The target was DNA recombination-mediator protein A.

Target sequence: MNYAGIGSRRTPMNILAIMRQISKELDSAGHICHTGGAIGADKAFFDGAPSSTVLWLPWQGYNGFYSDTPELYQRHIDFAAKYHPNWKACSFSARKMHGRNAQIVLGDDLKTPVDFVVCWTPDGKLTGGTAMALRIAFDYDIPIFNLGSRLGEVEVLKKLRLFLNTGEYSPFY

Starting minibinder sequence: MTEKDEYELEDKIEDSHPELLKYFDQYIEIVAAGGSAKDLYLYFDPNDPDFKEFIKLLKKYEEKVEKRQ

Co-folded model of the target and the binder:
């Protein structure tokens, strides 16, 4: 399966270690990580599987990364605008990053969704730069495993493993 | 500002103005060392448009936090 490995730049160090381990284990099982090259969670997912992770960049050289993944175009940015609650407040750089986040979740054609998302946000909330990708994933009924959930990372990991083994998914409640 | 207020400002910057995050990161280091926003002028050019924008954003947010009570 393909999955998005993303999260807040505030992801705690113990969660970053879990993300690296998850990335390594999923790569060994033949899954493909997609991420955006940001500091924190994105970097942790990349570091767990550096040779197989698909990097979607807002521009070449972002955080020192270069990638052969398809470039960001205006159509991706325009798509992302539909999911942002205050688009007119966003800088050019923010709009590019939001368009890149649409590519992570839906691919270059915006029609090839990832099979699931693994992430961390504070208190499991839709906040910060990661929120855009999560709004898209939620709208497309893509399973989301947020390690920042009030359930705690242990329970989230159990749900992820159940999903990978059986296909069973229930939204967190 | 409290730690929760700092996180809220960070989230807003990351979502709408990620190019300003470097100024926010320096601000947090300064505050952690007992300094204030005035000390940012030791690190950044006051004529840098992005730095000016960060200062405006910081001041606006500080006013919002003070009026919340």
């Amino acid at each position: 399966m393909n999955y998005a490995g993303i999260g807040s730049r505030r992801t705690p160090m113990n969660i970053l270690a879990i993300m690296r381990q998850i990335s390594k284990e999923l790569d060994s099982a033949g899954h493909i990580c997609h991420t955006g090259g940001a500091i924190g969670a994105d970097k942790a997912f990349f570091d767990g599987a550096p040779s197989s992770t698909v990097l979607w960049l807002p521009w070449q050289g972002y955080n020192g990364f270069y990638s052969d993944t398809p470039e960001l175009y205006q159509r991706h940015i325009d798509f992302a605008a539909k999911y942002h609650p205050n688009w007119k407040a966003c800088s050019f750089s923010a709009r590019k990053m939001h368009g890149r986040n649409a590519q992570i979740v839906l691919g270059d054609d915006l029609k090839t969704p990832v099979d699931f998302v693994v992430c961390w946000t504070p208190d499991g909330k839709l906040t910060g730069g990661t929120a855009m990708a999560l709004r898209i994933a939620f709208d497309y009924d893509i399973p989301i495993f947020n390690l920042g959930s009030r359930l705690g990372e242990v329970e989230v990991l159990k749900k992820l493993r159940l999903f990978l083994n059986t296909g069973e998914y229930s939204p967190f409640y | 500002m409290t730690e929760k207020d700092e996180y809220e400002l960070e989230d807003k910057i990351e979502d709408s103005h990620p190019e300003l995050l470097k100024y926010f990161d320096q601000y947090i280091e300064i505050v952690a060392a007992g300094g204030s926003a005035k000390d940012l002028y030791l690190y950044f050019d006051p004529n840098d448009p992005d730095f000016k924008e960060f200062i405006k954003l910081l001041k606006k947010y500080e006013e919002k936090v003070e009026k919340r009570q």

All structures and effects on binding described here were predicted by computation, not measured.

## Mutant 1: Y23F

The substitution Y23F, in helix 2 of the binder, was predicted to be neutral. Neither tyrosine nor phenylalanine made a lasting contact with the target, so the hydroxyl group appeared to add nothing to the interface. The starting sequence remained the working design.

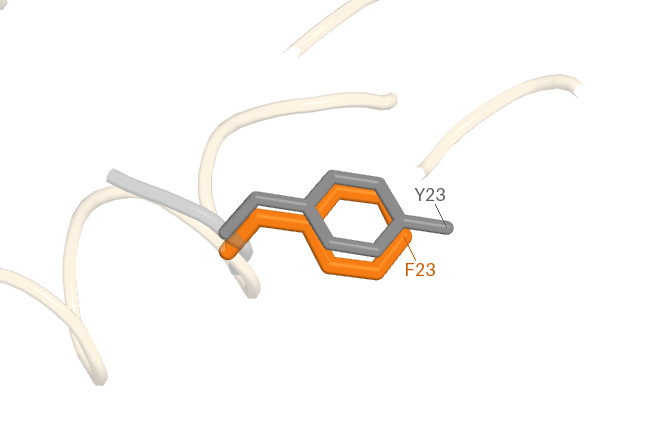
Close-up of Y23F, with the old side chain in gray and the new in orange; target residues, blue in close-ups, are too distant to appear here. Only one of the repeated predictions is pictured each time, with dashes for its possible hydrogen bonds; the text goes by what most predictions agree on, which may be fewer bonds.

## Mutant 2: E10Q

Computed binding went down with E10Q in helix 1, and the mutant was set aside. Binder E10 had formed salt bridges with target R9 and R10 while lying against R10. The mutant could not be placed reliably on the target, but because glutamine is an uncharged residue of similar size, the negative charge was probably what mattered.

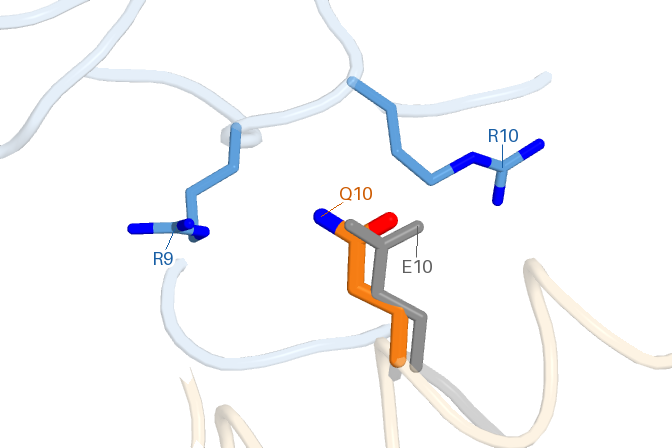
E10Q with target residues R9 and R10.

## Mutant 3: D25E

D25E, in helix 2, was disfavored by the calculation and was not kept. Binder D25 had made a salt bridge with target R9, whereas the mutant's binding geometry was uncertain. Glutamate keeps the charge and adds a methylene group, which suggested that side-chain length also counted here.

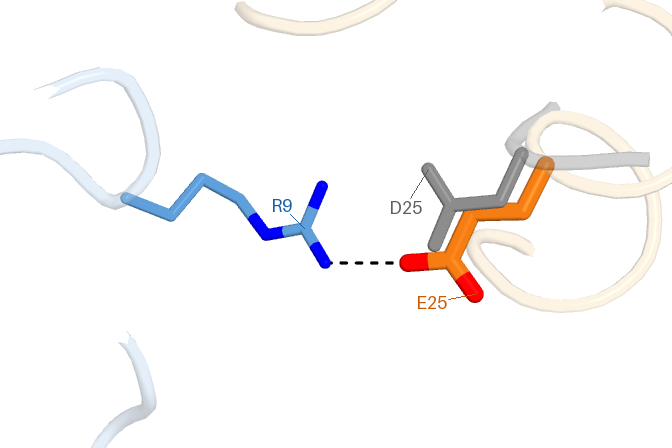
D25E beside target R9.

## Mutant 4: E19D

Shortening an acidic side chain in helix 2 with E19D was predicted to be harmful, leaving the working design unchanged. Binder E19 had hydrogen-bonded to target S91. Aspartate may have been too short to reach this partner, although the mutant complex was too uncertain to show it.

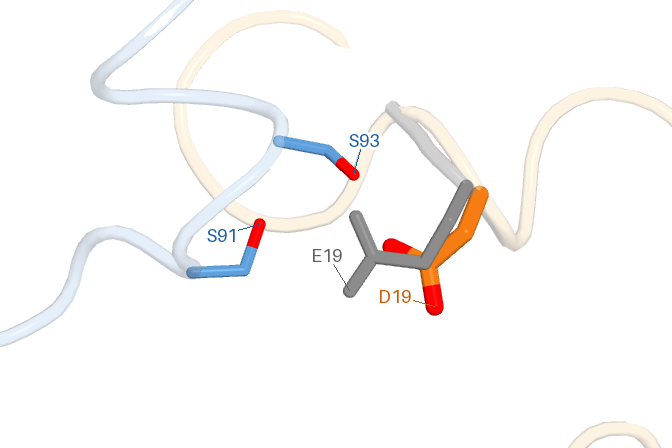
E19D with target S91 and S93.

## Mutant 5: S16Y

With S16Y, at the end of helix 1, computed binding went up. Binder S16 had engaged only target S91, through backbone hydrogen bonds. Tyrosine preserved these and also settled against target H84, N86, A89 and C90, so its ring probably helped by covering a surface that serine was too small to reach. This mutant became the working design.

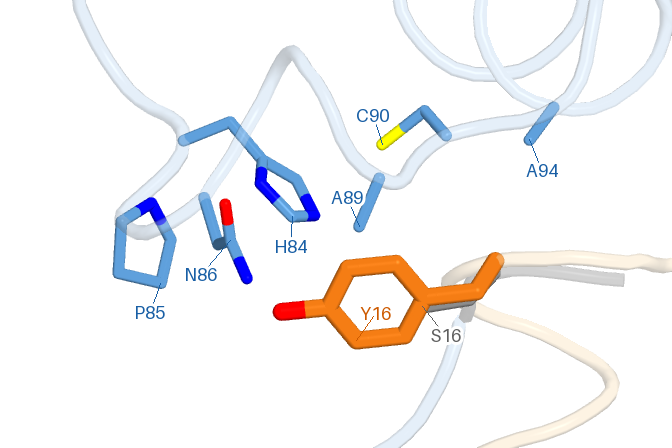
S16Y among target H84, P85, N86, A89, C90 and A94.

## Mutant 6: D25H

The helix 2 mutant D25H was expected to be a weaker binder than the working design and was dropped. The salt bridge from binder D25 to target R9 disappeared, and histidine found no stable partner. Target R9 also lost its salt bridge with binder E10 and gained one with binder E14, an exchange that apparently did not make up for the missing aspartate.

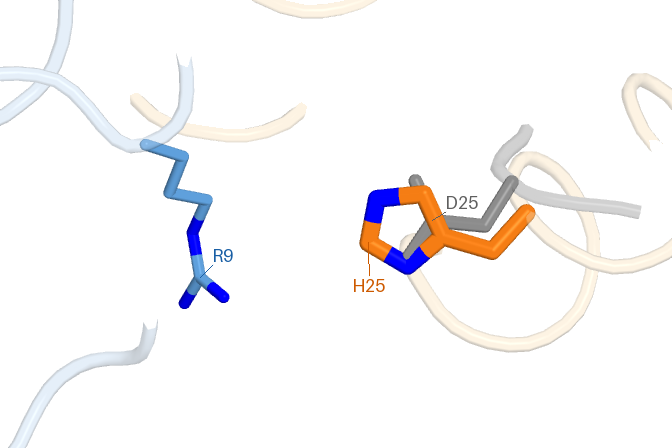
D25H next to target R9.

## Mutant 7: H17N and P18S

Together, H17N in the loop after helix 1 and P18S at the start of helix 2 were predicted to be strongly deleterious, and neither was retained. Binder H17 had only grazed target A89, S91 and A94, while P18 had rested against target S93, A94 and M97. No dependable arrangement emerged for the mutant. Replacing proline's rigid, nonpolar ring with a small polar group was a plausible cause, but its effect could not be separated from that of H17N.

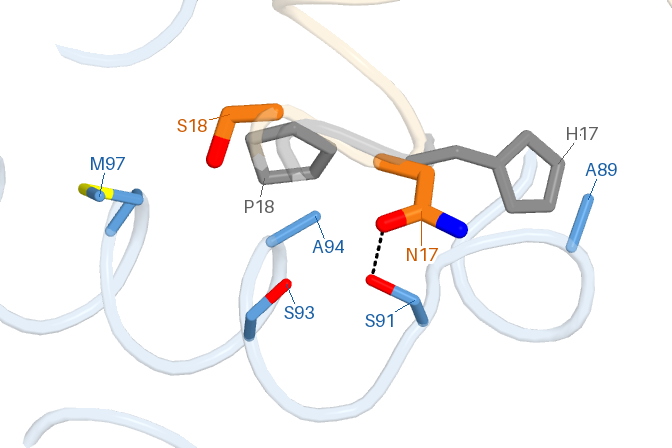
H17N and P18S with target A89, S91, S93, A94 and M97.

## Mutant 8: Y7F and D15T

Combining Y7F and D15T in helix 1 sent computed binding sharply down, so the working design stood. Binder Y7 had lain against target R10, and D15 had contacted target H84 and hydrogen-bonded to both H84 and H98. The mutant's contacts could not be assigned with confidence. Threonine, branched and uncharged, may have been a poor partner for the histidines, although loss of the tyrosine hydroxyl could also have contributed.

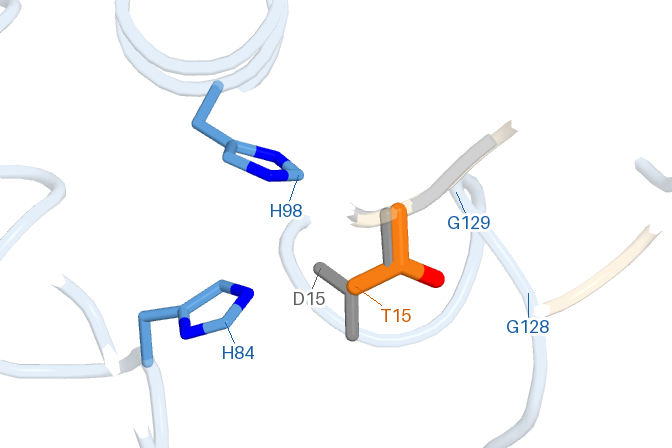
D15T with target H84, H98, G128 and G129.

## Mutant 9: P18M

The calculation disfavored P18M, and proline was kept at the start of helix 2. Binder P18 had fitted against the helical target residues S93, A94 and M97; with methionine, the binder's position was poorly defined. Nonpolar character alone thus seemed insufficient, and the site may have depended on proline's compact shape or its restraint of the backbone.

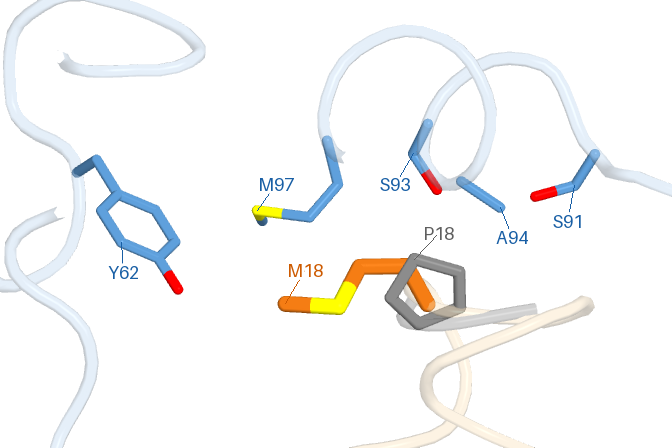
P18M with target Y62, S91, S93, A94 and M97.

## Mutant 10: Y7D

Y7D, in helix 1, was predicted to be beneficial. Tyrosine had simply leaned on target R10, whereas aspartate maintained that contact and added a salt bridge. Binder E10 and D11 already paired with this arginine, and a further carboxylate probably improved the charge match. Y7D joined S16Y in the working design.

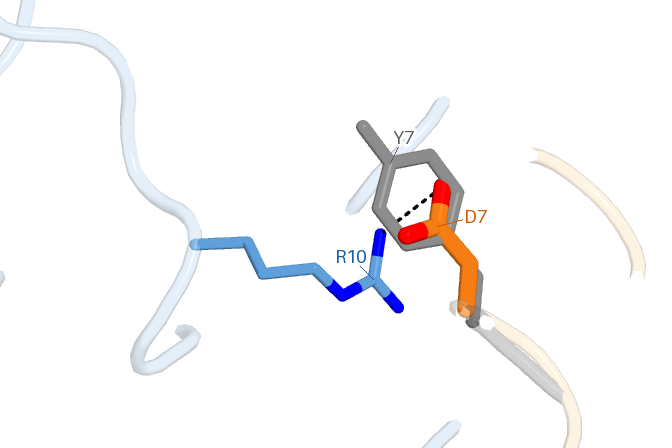
Y7D beside target R10.

## Mutant 11: Y16S and A37S

The reversion Y16S in helix 1, paired with A37S in helix 3, was expected to give a weaker binder and was not adopted. Serine at binder position 16 kept the backbone hydrogen bonds with target S91 but gave up the packing against H84, N86, A89 and C90. Binder residue 37 had no persistent target contact in either form. Since S16Y alone had raised computed binding, removal of the ring was the likelier cause.

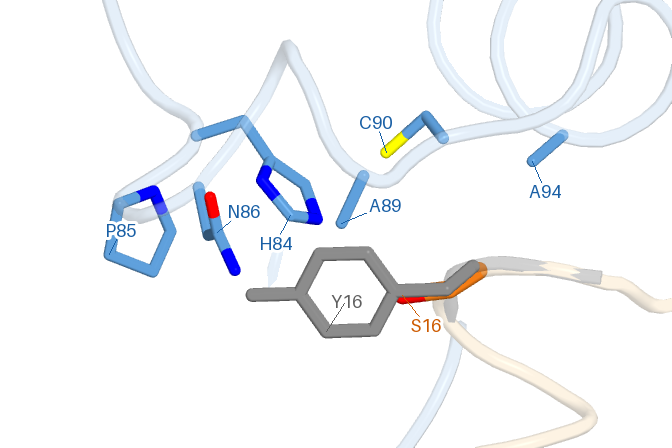
Y16S among target H84, P85, N86, A89, C90 and A94.

## Mutant 12: K67A

K67A, in helix 4 near the binder's C-terminus, was predicted to be harmless. Neither lysine nor alanine engaged the target consistently, in keeping with a position outside the interface. As it offered no clear gain, the substitution was not carried forward.

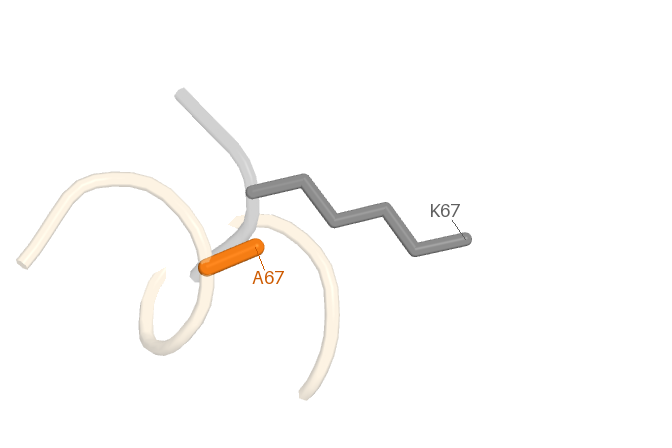
K67A, with no target residue near enough to be drawn.

## Mutant 13: E62K

Computed binding rose with the charge reversal E62K in helix 4. The contacts did not explain this, since neither glutamate nor lysine held a stable interaction with the target. The working design now carried Y7D, S16Y and E62K.

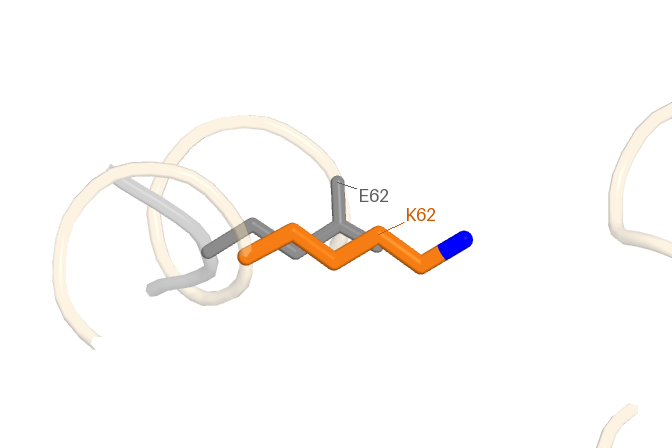
E62K, with no target residue in drawing range.

## Mutant 14: D25E

Tested again in the updated working design, D25E in helix 2 was predicted to be deleterious, and aspartate stayed. This time the mutant's contacts were defined, and binder E25 formed a salt bridge with target R9 just as D25 had. The presence of the bridge therefore did not account for the difference; the longer, more flexible side chain may have made it with less favorable geometry.

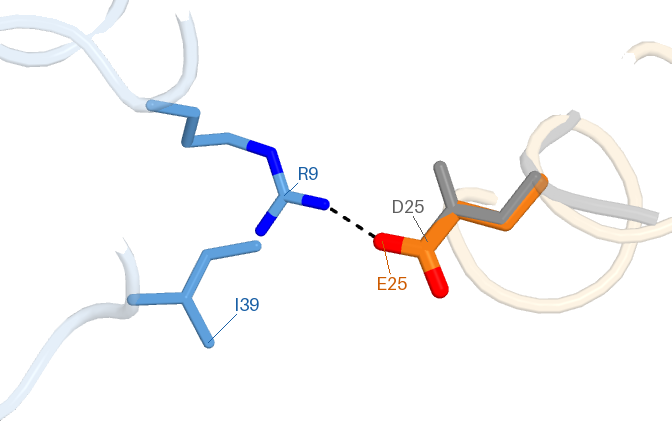
D25E with target R9 and I39.

## Mutant 15: K12F and L42K

The pair K12F in helix 1 and L42K in helix 3 was predicted to be helpful, and both entered the working design. Neither position made sustained contact with the target before or after the change. The gain thus had no evident explanation at the interface and could not be credited to either substitution alone.

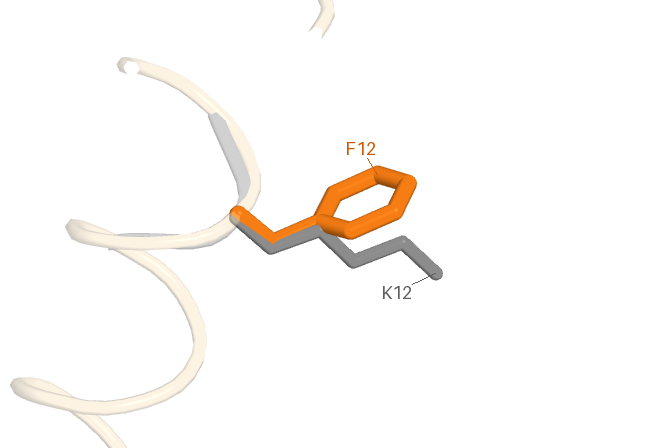
K12F, with no target residue close enough to show.

## Mutant 16: D11N and Y16L

The mutant carrying D11N and Y16L, both in helix 1, was expected to be a much weaker binder and was discarded. Binder D11 had formed a salt bridge with target R10 and touched G128, while Y16 had covered target H84, N86, A89 and C90. The prediction gave no trustworthy placement for the mutant. Loss of the charge, loss of the aromatic ring, or both could have been responsible.

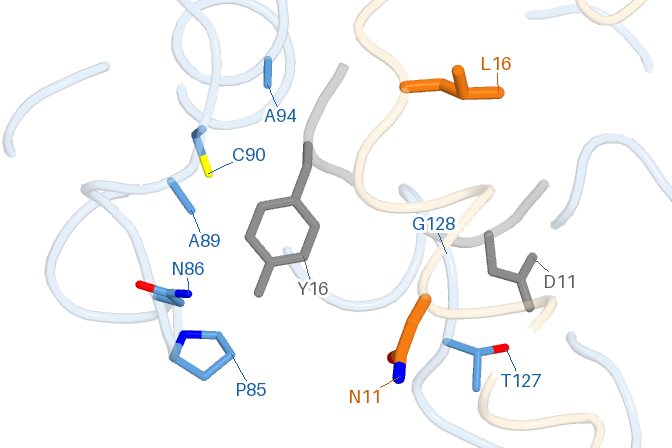
D11N and Y16L, overlaid on the working design's pose, with target P85, N86, A89, C90, A94, T127 and G128.

## Mutant 17: E66K

E66K, in helix 4, left computed binding essentially unchanged and was not taken up. Binder residue 66 lacked a regular target partner with either charge. The same reversal had been favored at position 62, about one helical turn away, so adding positive charge to this helix did not appear to be a general route to improvement.

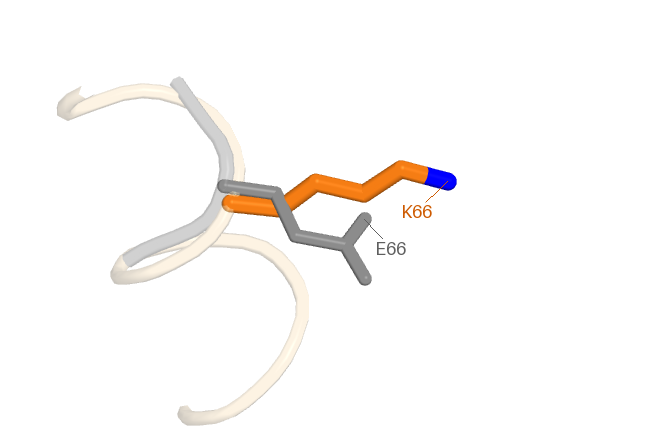
E66K, with the target too distant to be drawn.

## Mutant 18: Y16N and D25R

Y16N in helix 1 together with D25R in helix 2 was heavily disfavored by the calculation, and the working design was left as it was. Binder Y16 had supplied the packing against target H84, N86, A89 and C90, and D25 a salt bridge to target R9; how the mutant would sit was unclear. Asparagine probably covered less surface, and arginine may have been repelled by R9. Both readings agreed with earlier mutants, but their shares of the loss were unknown.

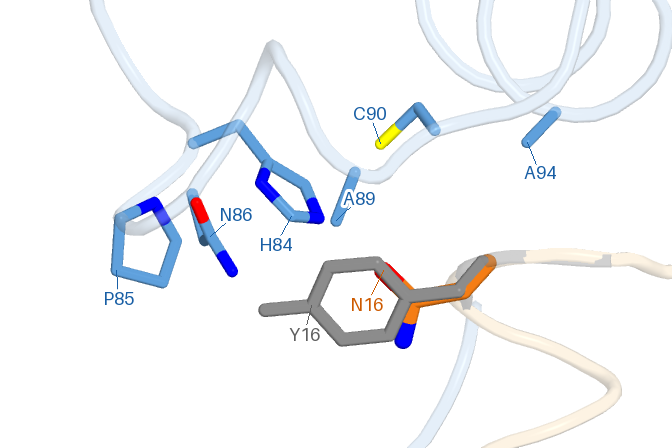
Y16N among target H84, P85, N86, A89, C90 and A94.

## Resulting design and target preferences

The best design carried Y7D, K12F, S16Y, L42K and E62K. It was expected to be a much stronger binder than the starting sequence, and its interface was predicted with confidence.

Final sequence: MTEKDEDELEDFIEDYHPELLKYFDQYIEIVAAGGSAKDLYKYFDPNDPDFKEFIKLLKKYKEKVEKRQ

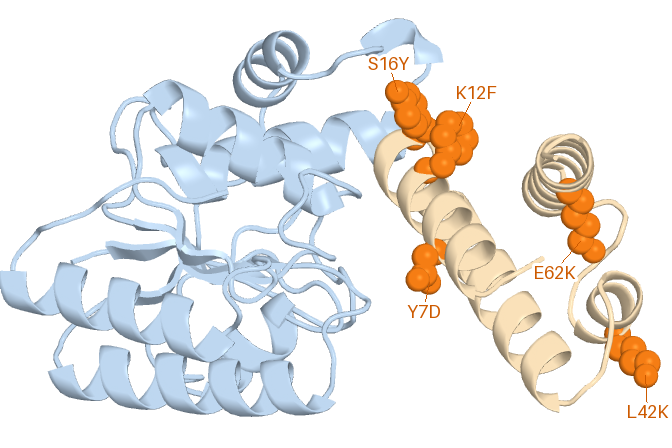
The whole final complex, with the target in pale blue, the binder in pale orange and the side chains that differ from the start as orange spheres.

The predictions favored a binder that surrounded target R9 and R10 with acidic side chains from helices 1 and 2. Binder D7, E10 and D11 formed salt bridges with R10, and E10 and D25 with R9. Binder E14 and L21 also lay against R9, with E14 hydrogen-bonding to the backbone of target G129, although neither position was varied.

Along the target segment from H84 to H98, the predictions favored close packing supported by hydrogen bonds. Tyrosine at binder position 16 covered target H84, N86, A89 and C90 while keeping the backbone link to S91, and compact P18 met target S93, A94 and M97. Binder D15 bonded to target H84 and H98, and binder E19 reached target S91. The gains from E62K and from K12F with L42K arose without stable target contacts and offered no clear side-chain rule.

By these calculations, the changes to avoid in the binder were neutralizing E10, shortening E19, lengthening D25 or removing its charge, shrinking Y16 to serine, and exchanging P18 for a long, flexible side chain. Substitutions at D11, D15 and H17 were disfavored only in double mutants, so the case for preserving each was less direct. Overall, the predictions favored carboxylates of suitable length facing the target's arginines and polar groups, an aromatic ring at position 16, and proline at position 18.